# Reading the mutants of a nanobody designed against a Clostridium protein

The target is a tetratricopeptide repeat protein from Clostridium: MGFLLNNDGENDFLLADTYSKDDIFWITLRGLISKGKIDEAEDMLFKEAEKNPSMEIYEIGEKMYSLLANKSEEELKKYNFSKEEIDLGLEDLKRLIDKHSL

The starting binder is a nanobody (VHH): QLQLVETGGGLVKPGGSLRLSCVVSGFLSPVRPWAWVRQAPGKELEWVSTIWMLFGEIYYEDSVRGRFTISTDNAKNTLYLQMSSLKPEDTAVYYCARSGSSDYYDIEYFDPWGQGTQVTVSS

This is the structural model for those sequences.
Amino acid sequence: MGFLLNNDGENDFLLADTYSKDDIFWITLRGLISKGKIDEAEDMLFKEAEKNPSMEIYEIGEKMYSLLANKSEEELKKYNFSKEEIDLGLEDLKRLIDKHSL
Amino acid sequence: QLQLVETGGGLVKPGGSLRLSCVVSGFLSPVRPWAWVRQAPGKELEWVSTIWMLFGEIYYEDSVRGRFTISTDNAKNTLYLQMSSLKPEDTAVYYCARSGSSDYYDIEYFDPWGQGTQVTVSS
Repeated sequence: MGFLLNNDGENDFLLADTYSKDDIFWITLRGLISKGKIDEAEDMLFKEAEKNPSMEIYEIGEKMYSLLANKSEEELKKYNFSKEEIDLGLEDLKRLIDKHSL
Repeated sequence: QLQLVETGGGLVKPGGSLRLSCVVSGFLSPVRPWAWVRQAPGKELEWVSTIWMLFGEIYYEDSVRGRFTISTDNAKNTLYLQMSSLKPEDTAVYYCARSGSSDYYDIEYFDPWGQGTQVTVSS
């Protein structure tokens, strides 16, 4: 049984030794996106990438933007987001990680 | 839905100052650029200034550089435009907007927009 953190607070399971910090982070981002809080998910991702630049954070970013890419343009616009922002977001994430990896 | 509301416009004499505020009802994301755009009477929309907090980048249209200052208060989800040394040609409706692109001045990619606040610079 995995650790699940839901922003609605309905499912509060803790099974610490089977999930990595990155797994929990991904679950949190996915939860924000499911609630239409796309800009907040991006902010969280980019803050983590600035603080702890790594290939692992970039790979989480790829997963997040892949999830958004599966949505229609109309659905993304409902949340004040667009398909163009997906490609630009990945480029900006790589730029940020490269800037801070020295 | 993200909503933007501008305030702080008014009538001011040449050489005066005004501070515009743009309150974002959702989230003033540091990851995205945020901009001020203006429209003078009978004129097209003109980009004024952009802030991109993620990379620490701030841009100004040439005629306002040195007179206008864009800033944010992220705790209040508020974008500001401090205007000084105002001239009659600064008379316009001023809008704030979110940018969905890396082209910091291309208003075609700005969405959403506020309703605007009138600034009138007159003797």

The site is mostly helical and rich in acidic residues, including the target's Asp39, Glu42, Asp43, Glu85 and Asp92. It also offers the nonpolar Phe46 and Leu88, the basic Arg95 and a loop carrying Asn80. Residues are numbered sequentially along each chain, without an antibody numbering scheme.

All structures and binding outcomes here are computed rather than measured. Each mutant is made from, and compared with, the best design so far, called the reference. Mutations are always in the binder.

## 1. Position 100 in CDR3

Does Gly100 to Lys strengthen the binder's hold on the target? No, predicted binding gets much weaker. The glycine only grazes the target's Glu85 and Leu88, and the mutant cannot be placed reliably on the target. Lysine might seem suited to an acidic neighbor, and the contacts do not explain the loss.

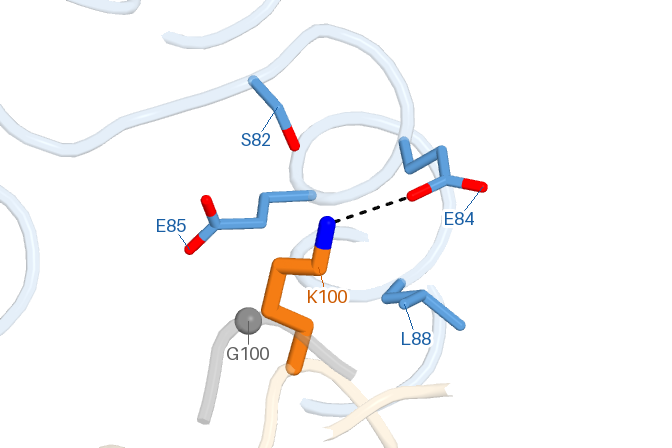
Gly100 to Lys, with the old residue in gray, the new in orange and the target's Ser82, Glu84, Glu85 and Leu88 in blue. The close-ups each come from a single predicted structure, whose polar contacts are dashed; only those that persist from model to model count as bonds in the text.

## 2. Positions 27 and 98 in CDR1 and CDR3

True or false: Phe27 to Trp with Arg98 to Lys changes binding very little? False; modelled binding deteriorates sharply. Phe27 rests against the target's Asp39, Glu40 and Asp43, while Arg98 forms salt bridges with the target's Asp39 and Glu85 and hydrogen-bonds to its Asn80 backbone. The mutant has no dependable predicted complex. Lysine may be unable to span arginine's partners, but the bulkier tryptophan could also be responsible.

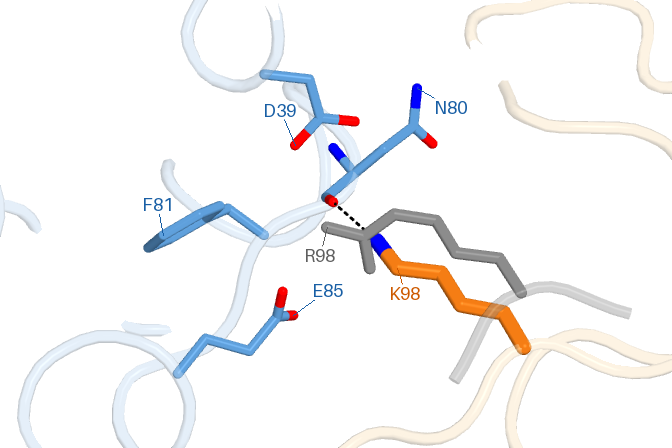
Arg98 to Lys, with the target's Asp39, Asn80, Phe81 and Glu85.

## 3. Position 57 in CDR2

Is Glu57 to Ala an upgrade or a downgrade for binding? A large predicted downgrade. Glu57 forms a salt bridge with the target's Arg95, which alanine cannot make, and the mutant's placement is uncertain. The charge pair plausibly helps steady the starting design.

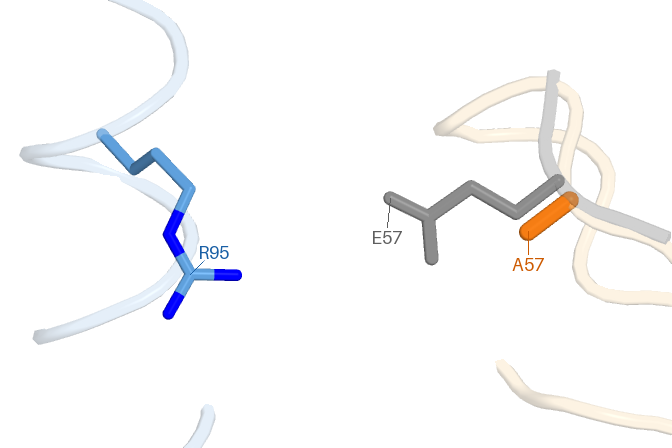
Glu57 to Ala, with the target's Arg95.

## 4. Positions 55 and 101 in CDR2 and CDR3

What is the verdict on Phe55 to Gln with Ser101 to His? Strongly detrimental, by prediction. Phe55 lies against the target's Asp92, Arg95 and Leu96, whereas Ser101 just brushes the target's Leu88. No convincing complex emerges for the mutant. Losing the broad ring is a plausible cause, though neither mutation is tested alone.

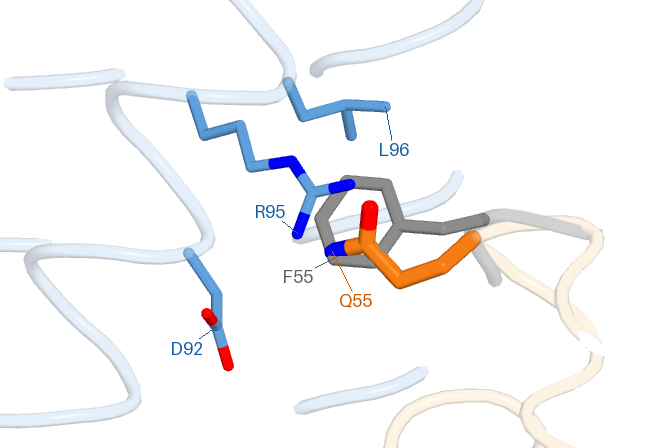
Phe55 to Gln, with the mutant laid onto the reference's pose beside the target's Asp92, Arg95 and Leu96.

## 5. Position 30 in CDR1

Does Pro30 to Val tighten the binder's grip? Yes, it strengthens predicted binding. Proline simply leans on the target's Asp43, whereas Val30 makes a backbone hydrogen bond to it, and the binder's Ser29 gains a hydrogen bond to the same aspartate. Proline has no backbone NH, so replacing it probably frees a donor for the carboxylate. This mutant becomes the reference.

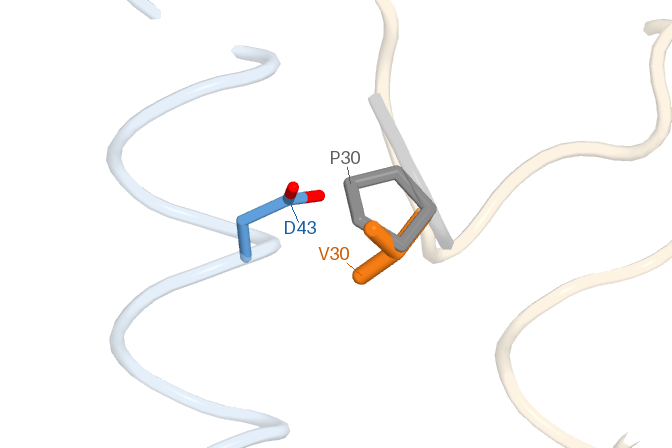
Pro30 to Val, with the target's Asp43.

## 6. Position 31 in CDR1

True or false: Val31 to Gly makes little difference to binding? False; computed binding falls steeply. Val31 nestles against the target's Glu42, Asp43 and Phe46, with a backbone hydrogen bond to Asp43. Glycine only skims the target's Asp43, Phe46 and Asp92, and the binder's Ser29 loses its new hydrogen bond. Valine likely both fills space and holds the loop in shape.

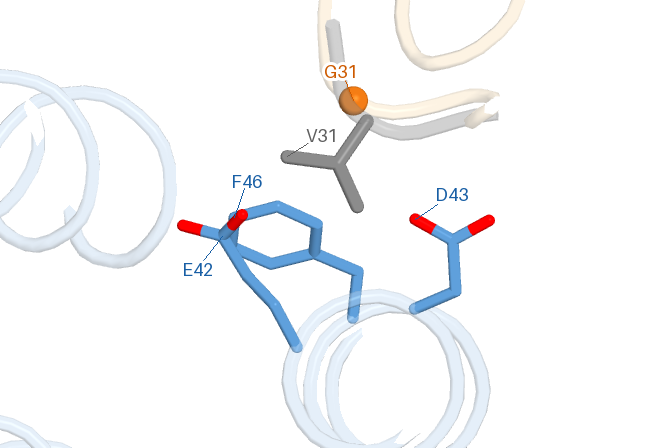
Val31 to Gly, with the target's Glu42, Asp43 and Phe46.

## 7. Positions 30 and 55 in CDR1 and CDR2

Is Val30 to Tyr with Phe55 to Tyr an upgrade or a downgrade? A predicted upgrade. Tyr30 keeps the backbone bond to the target's Asp43 and lays its ring along Asp43, Phe46 and Lys47. It also hydrogen-bonds to the target's Glu50 and the backbone of Phe46 and Lys47. Tyr55 gives up contact with the target's Leu96 but adds a hydrogen bond to Asp92.

Among other shifts, the binder's Gln1 bonds to the target's Lys78 backbone, and the binder's Glu57 loses its salt bridge, which is evidently dispensable here. Either tyrosine may drive the gain, and both enter the reference.

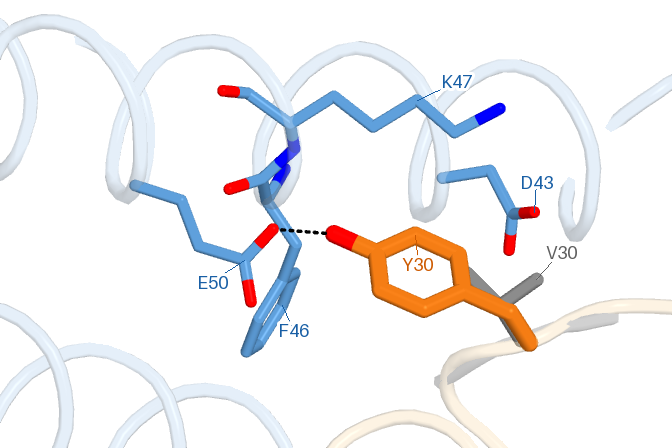
Val30 to Tyr, with the target's Asp43, Phe46, Lys47 and Glu50.

## 8. Position 55 in CDR2

What is the verdict on Tyr55 to Arg? Beneficial in the model. Tyrosine's hydrogen bond to the target's Asp92 gives way to a salt bridge, which seems to outweigh the like charge of the target's nearby Arg95. The binder's Arg32 also shifts its salt bridge from the target's Asp92 to Glu42 and gains a hydrogen bond to the Glu85 backbone. Arg55 is carried forward.

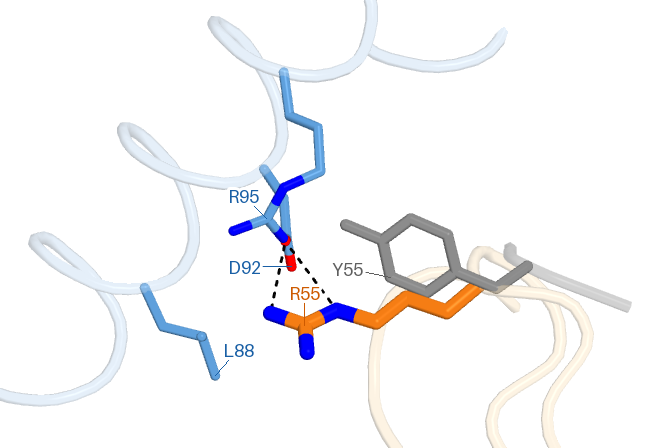
Tyr55 to Arg, with the target's Leu88, Asp92 and Arg95.

## 9. Position 27 in CDR1

Does Phe27 to Asn strengthen binding? No, predicted binding stays roughly where it is. The ring covers the target's Asp39, Glu40 and Asp43, while asparagine touches Glu40 and hydrogen-bonds to Asp43. On this acidic patch, a polar bond appears to make up for lost packing. The reference keeps Phe27.

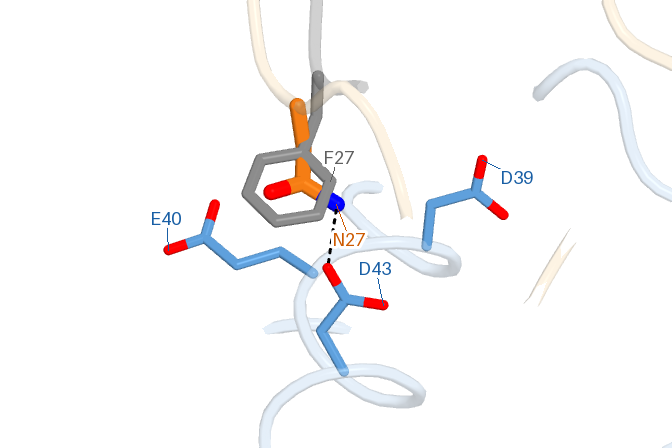
Phe27 to Asn, with the target's Asp39, Glu40 and Asp43.

## 10. Positions 30 and 54 in CDR1 and CDR2

True or false: Tyr30 to Val with Leu54 to Ile leaves binding nearly unchanged? False; binding is expected to deteriorate. Val30 holds the target's Asp43 but no longer reaches Phe46, Lys47 or Glu50. Ile54 keeps leucine's contact with the target's Phe46 but loses Asp92, and the binder's Asp111 loses a salt bridge to the target's Lys77. The missing tyrosine may well matter, though the two effects cannot be separated.

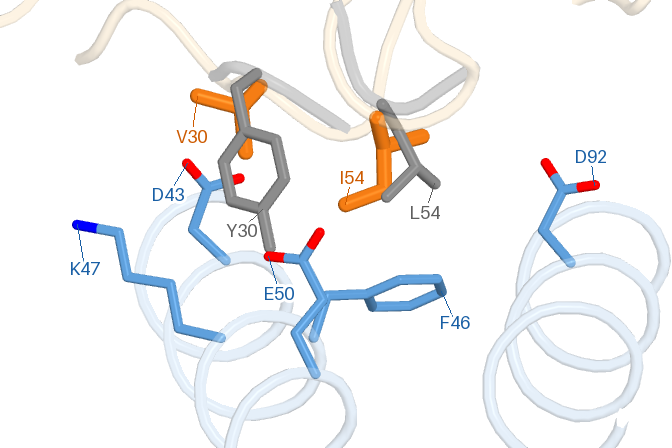
Tyr30 to Val and Leu54 to Ile, with the target's Asp43, Phe46, Lys47, Glu50 and Asp92.

## 11. Positions 32 and 98 in CDR1 and CDR3

Is Arg32 to Ser with Arg98 to Asn an upgrade or a downgrade? A severe downgrade in computed binding. Arg32 pairs with the target's Glu42 and Glu85, and Arg98 with the target's Asp39 and Glu85. With short, neutral replacements, the binder finds no reliable orientation, probably because this acidic cluster is left without its positive partners.

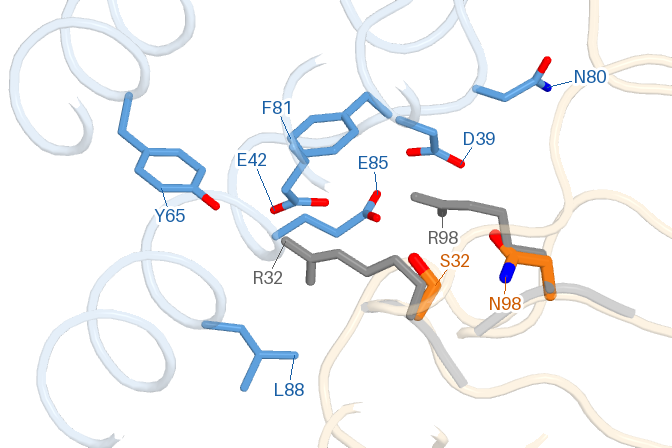
Arg32 to Ser and Arg98 to Asn, laid onto the reference's pose, with target residues including Asp39, Glu42, Asn80 and Glu85.

## 12. Position 55 in CDR2

What is the verdict on Arg55 to Lys? Highly detrimental to predicted binding. Arg55 forms a salt bridge with the target's Asp92, and although lysine keeps the charge, its complex is too uncertain to read. Since phenylalanine and tyrosine are also accommodated here, a large, flat group may matter as well as charge.

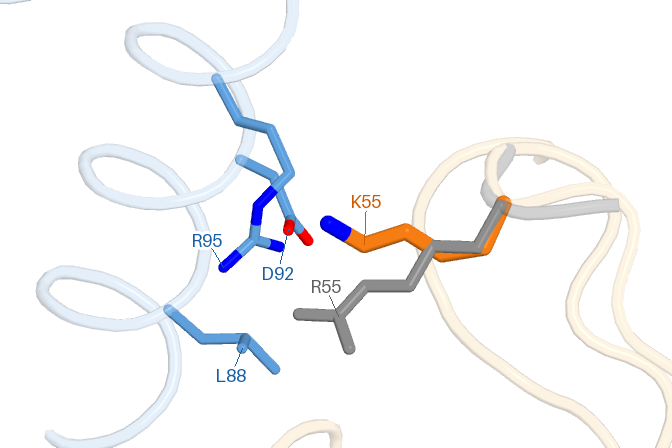
Arg55 to Lys, laid onto the reference's pose, with the target's Leu88, Asp92 and Arg95.

## 13. Position 31 in CDR1

Does Val31 to Lys give a firmer hold on the target? No, modelled binding gets far weaker. Lysine retains valine's contacts with the target's Glu42 and Phe46 and even adds salt bridges to Glu42 and Asp92. However, the binder's Tyr30 loses packing against the target's Phe46 and Glu50, and the binder's Arg32 loses its bond to the target's Glu85 backbone. The long side chain may cost its neighbors more than it contributes.

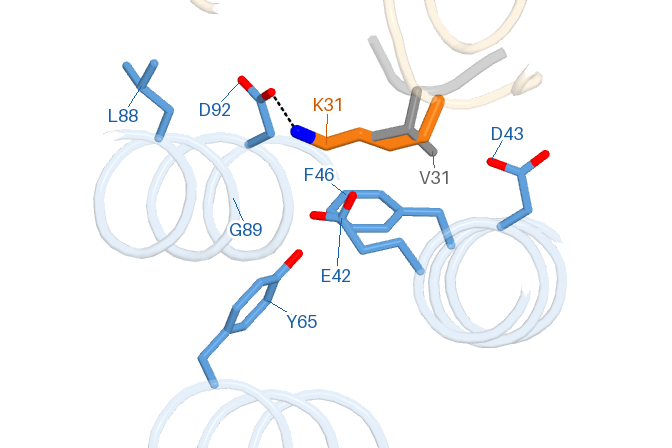
Val31 to Lys, with target residues including Glu42, Asp43, Phe46 and Asp92.

## 14. Position 98 in CDR3

True or false: Arg98 to Phe hardly affects binding? False; predicted binding deteriorates greatly. A phenyl ring can reproduce neither arginine's salt bridges to the target's Asp39 and Glu85 nor its hydrogen bond to the Asn80 backbone, and no trustworthy complex results. Bulk alone seems a poor substitute in this polar spot.

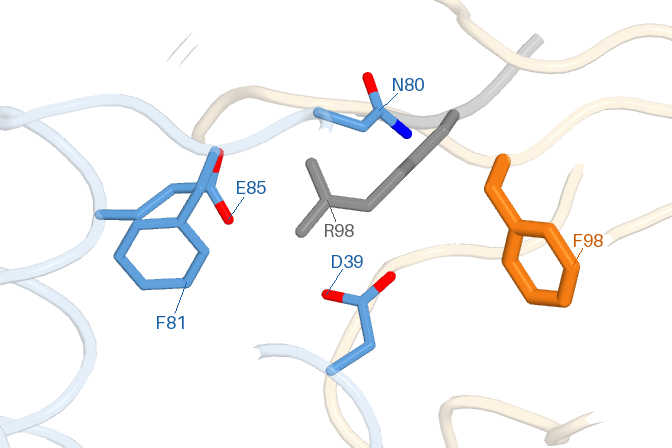
Arg98 to Phe, with the target's Asp39, Asn80, Phe81 and Glu85.

## 15. Positions 54 and 100 in CDR2 and CDR3

Is Leu54 to Ile with Gly100 to Lys an upgrade or a downgrade? A downgrade, as modelled. Ile54 again loses the target's Asp92, while Lys100 presses against the target's Asn80, Phe81 and Glu85, much more contact than glycine makes. Meanwhile the binder's Leu2 and Asp111 lose their respective bonds to the target's Asn80 and Lys77. Lysine may disturb this edge of the interface, but isoleucine could share the blame.

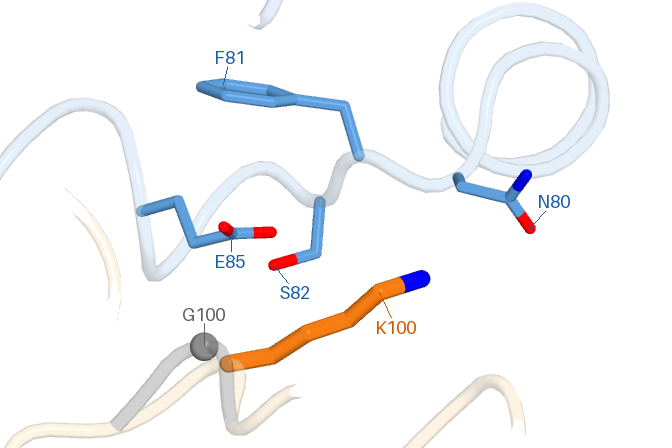
Gly100 to Lys, with the target's Asn80, Phe81, Ser82 and Glu85.

## 16. Position 32 in CDR1

What is the verdict on Arg32 to Val? Detrimental to computed binding. Arginine forms salt bridges with the target's Glu42 and Glu85 and bonds to the Glu85 backbone, whereas valine scarcely reaches either residue. Length and positive charge both appear useful between these glutamates.

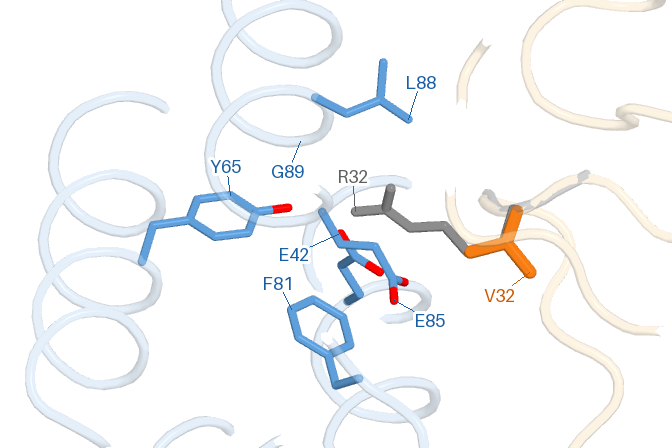
Arg32 to Val, with target residues including Glu42, Tyr65, Glu85 and Leu88.

## 17. Position 101 in CDR3

Does Ser101 to Thr strengthen binding? No, the prediction is about the same. Serine lightly touches the target's Leu88, and threonine makes similarly faint contact with Glu84 and Leu88, suggesting a peripheral position. The binder's Asp111 loses its salt bridge to the target's Lys77 at no evident cost. The reference keeps Ser101.

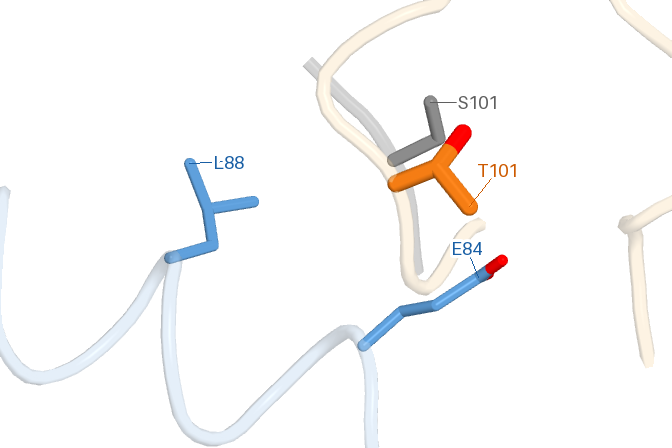
Ser101 to Thr, with the target's Glu84 and Leu88.

## 18. Position 98 in CDR3

True or false: Arg98 to Asn alone changes binding very little? False; expected binding drops sharply. Asparagine hydrogen-bonds to the target's Asn80 but forfeits the salt bridges to Asp39 and Glu85. The binder's Leu2, Tyr30 and Asp111 also lose interactions, so arginine probably helps seat the wider interface.

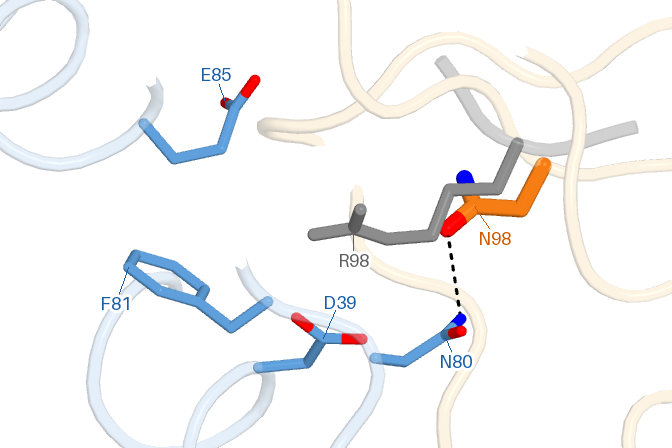
Arg98 to Asn, with the target's Asp39, Asn80, Phe81 and Glu85.

## The final design and what the target wants

The best design is mutant 8, which differs from the start by Pro30 to Tyr and Phe55 to Arg. Its interface is modelled with confidence, and its predicted binding is far better than that of the starting nanobody.

Its sequence is: QLQLVETGGGLVKPGGSLRLSCVVSGFLSYVRPWAWVRQAPGKELEWVSTIWMLRGEIYYEDSVRGRFTISTDNAKNTLYLQMSSLKPEDTAVYYCARSGSSDYYDIEYFDPWGQGTQVTVSS

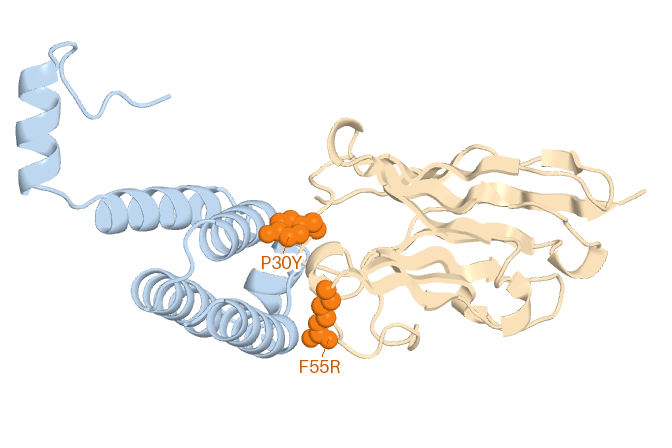
The final complex, with the target in pale blue, the binder in pale orange and the side chains that differ from the start as orange spheres.

The predictions favor arginines that meet the target's acids: binder position 98 against Asp39 and Glu85, position 32 against Glu42 and Glu85, and position 55 against Asp92. At binder position 30 they favor a backbone able to bond to the target's Asp43, probably best with a tyrosine extending to Phe46 and Glu50. Compact, nonpolar valine suits position 31, and leucine remains the safer choice at 54, although isoleucine is never tested alone. Positions 27 and 101 tolerate asparagine and threonine, respectively.

The predictions argue against replacing those arginines, even with lysine at 55, against glycine at 31, and against adding lysine at 31 or 100. Acidic as the site is, positive charge appears to help only when the side chain also fits and leaves its neighbors' contacts intact.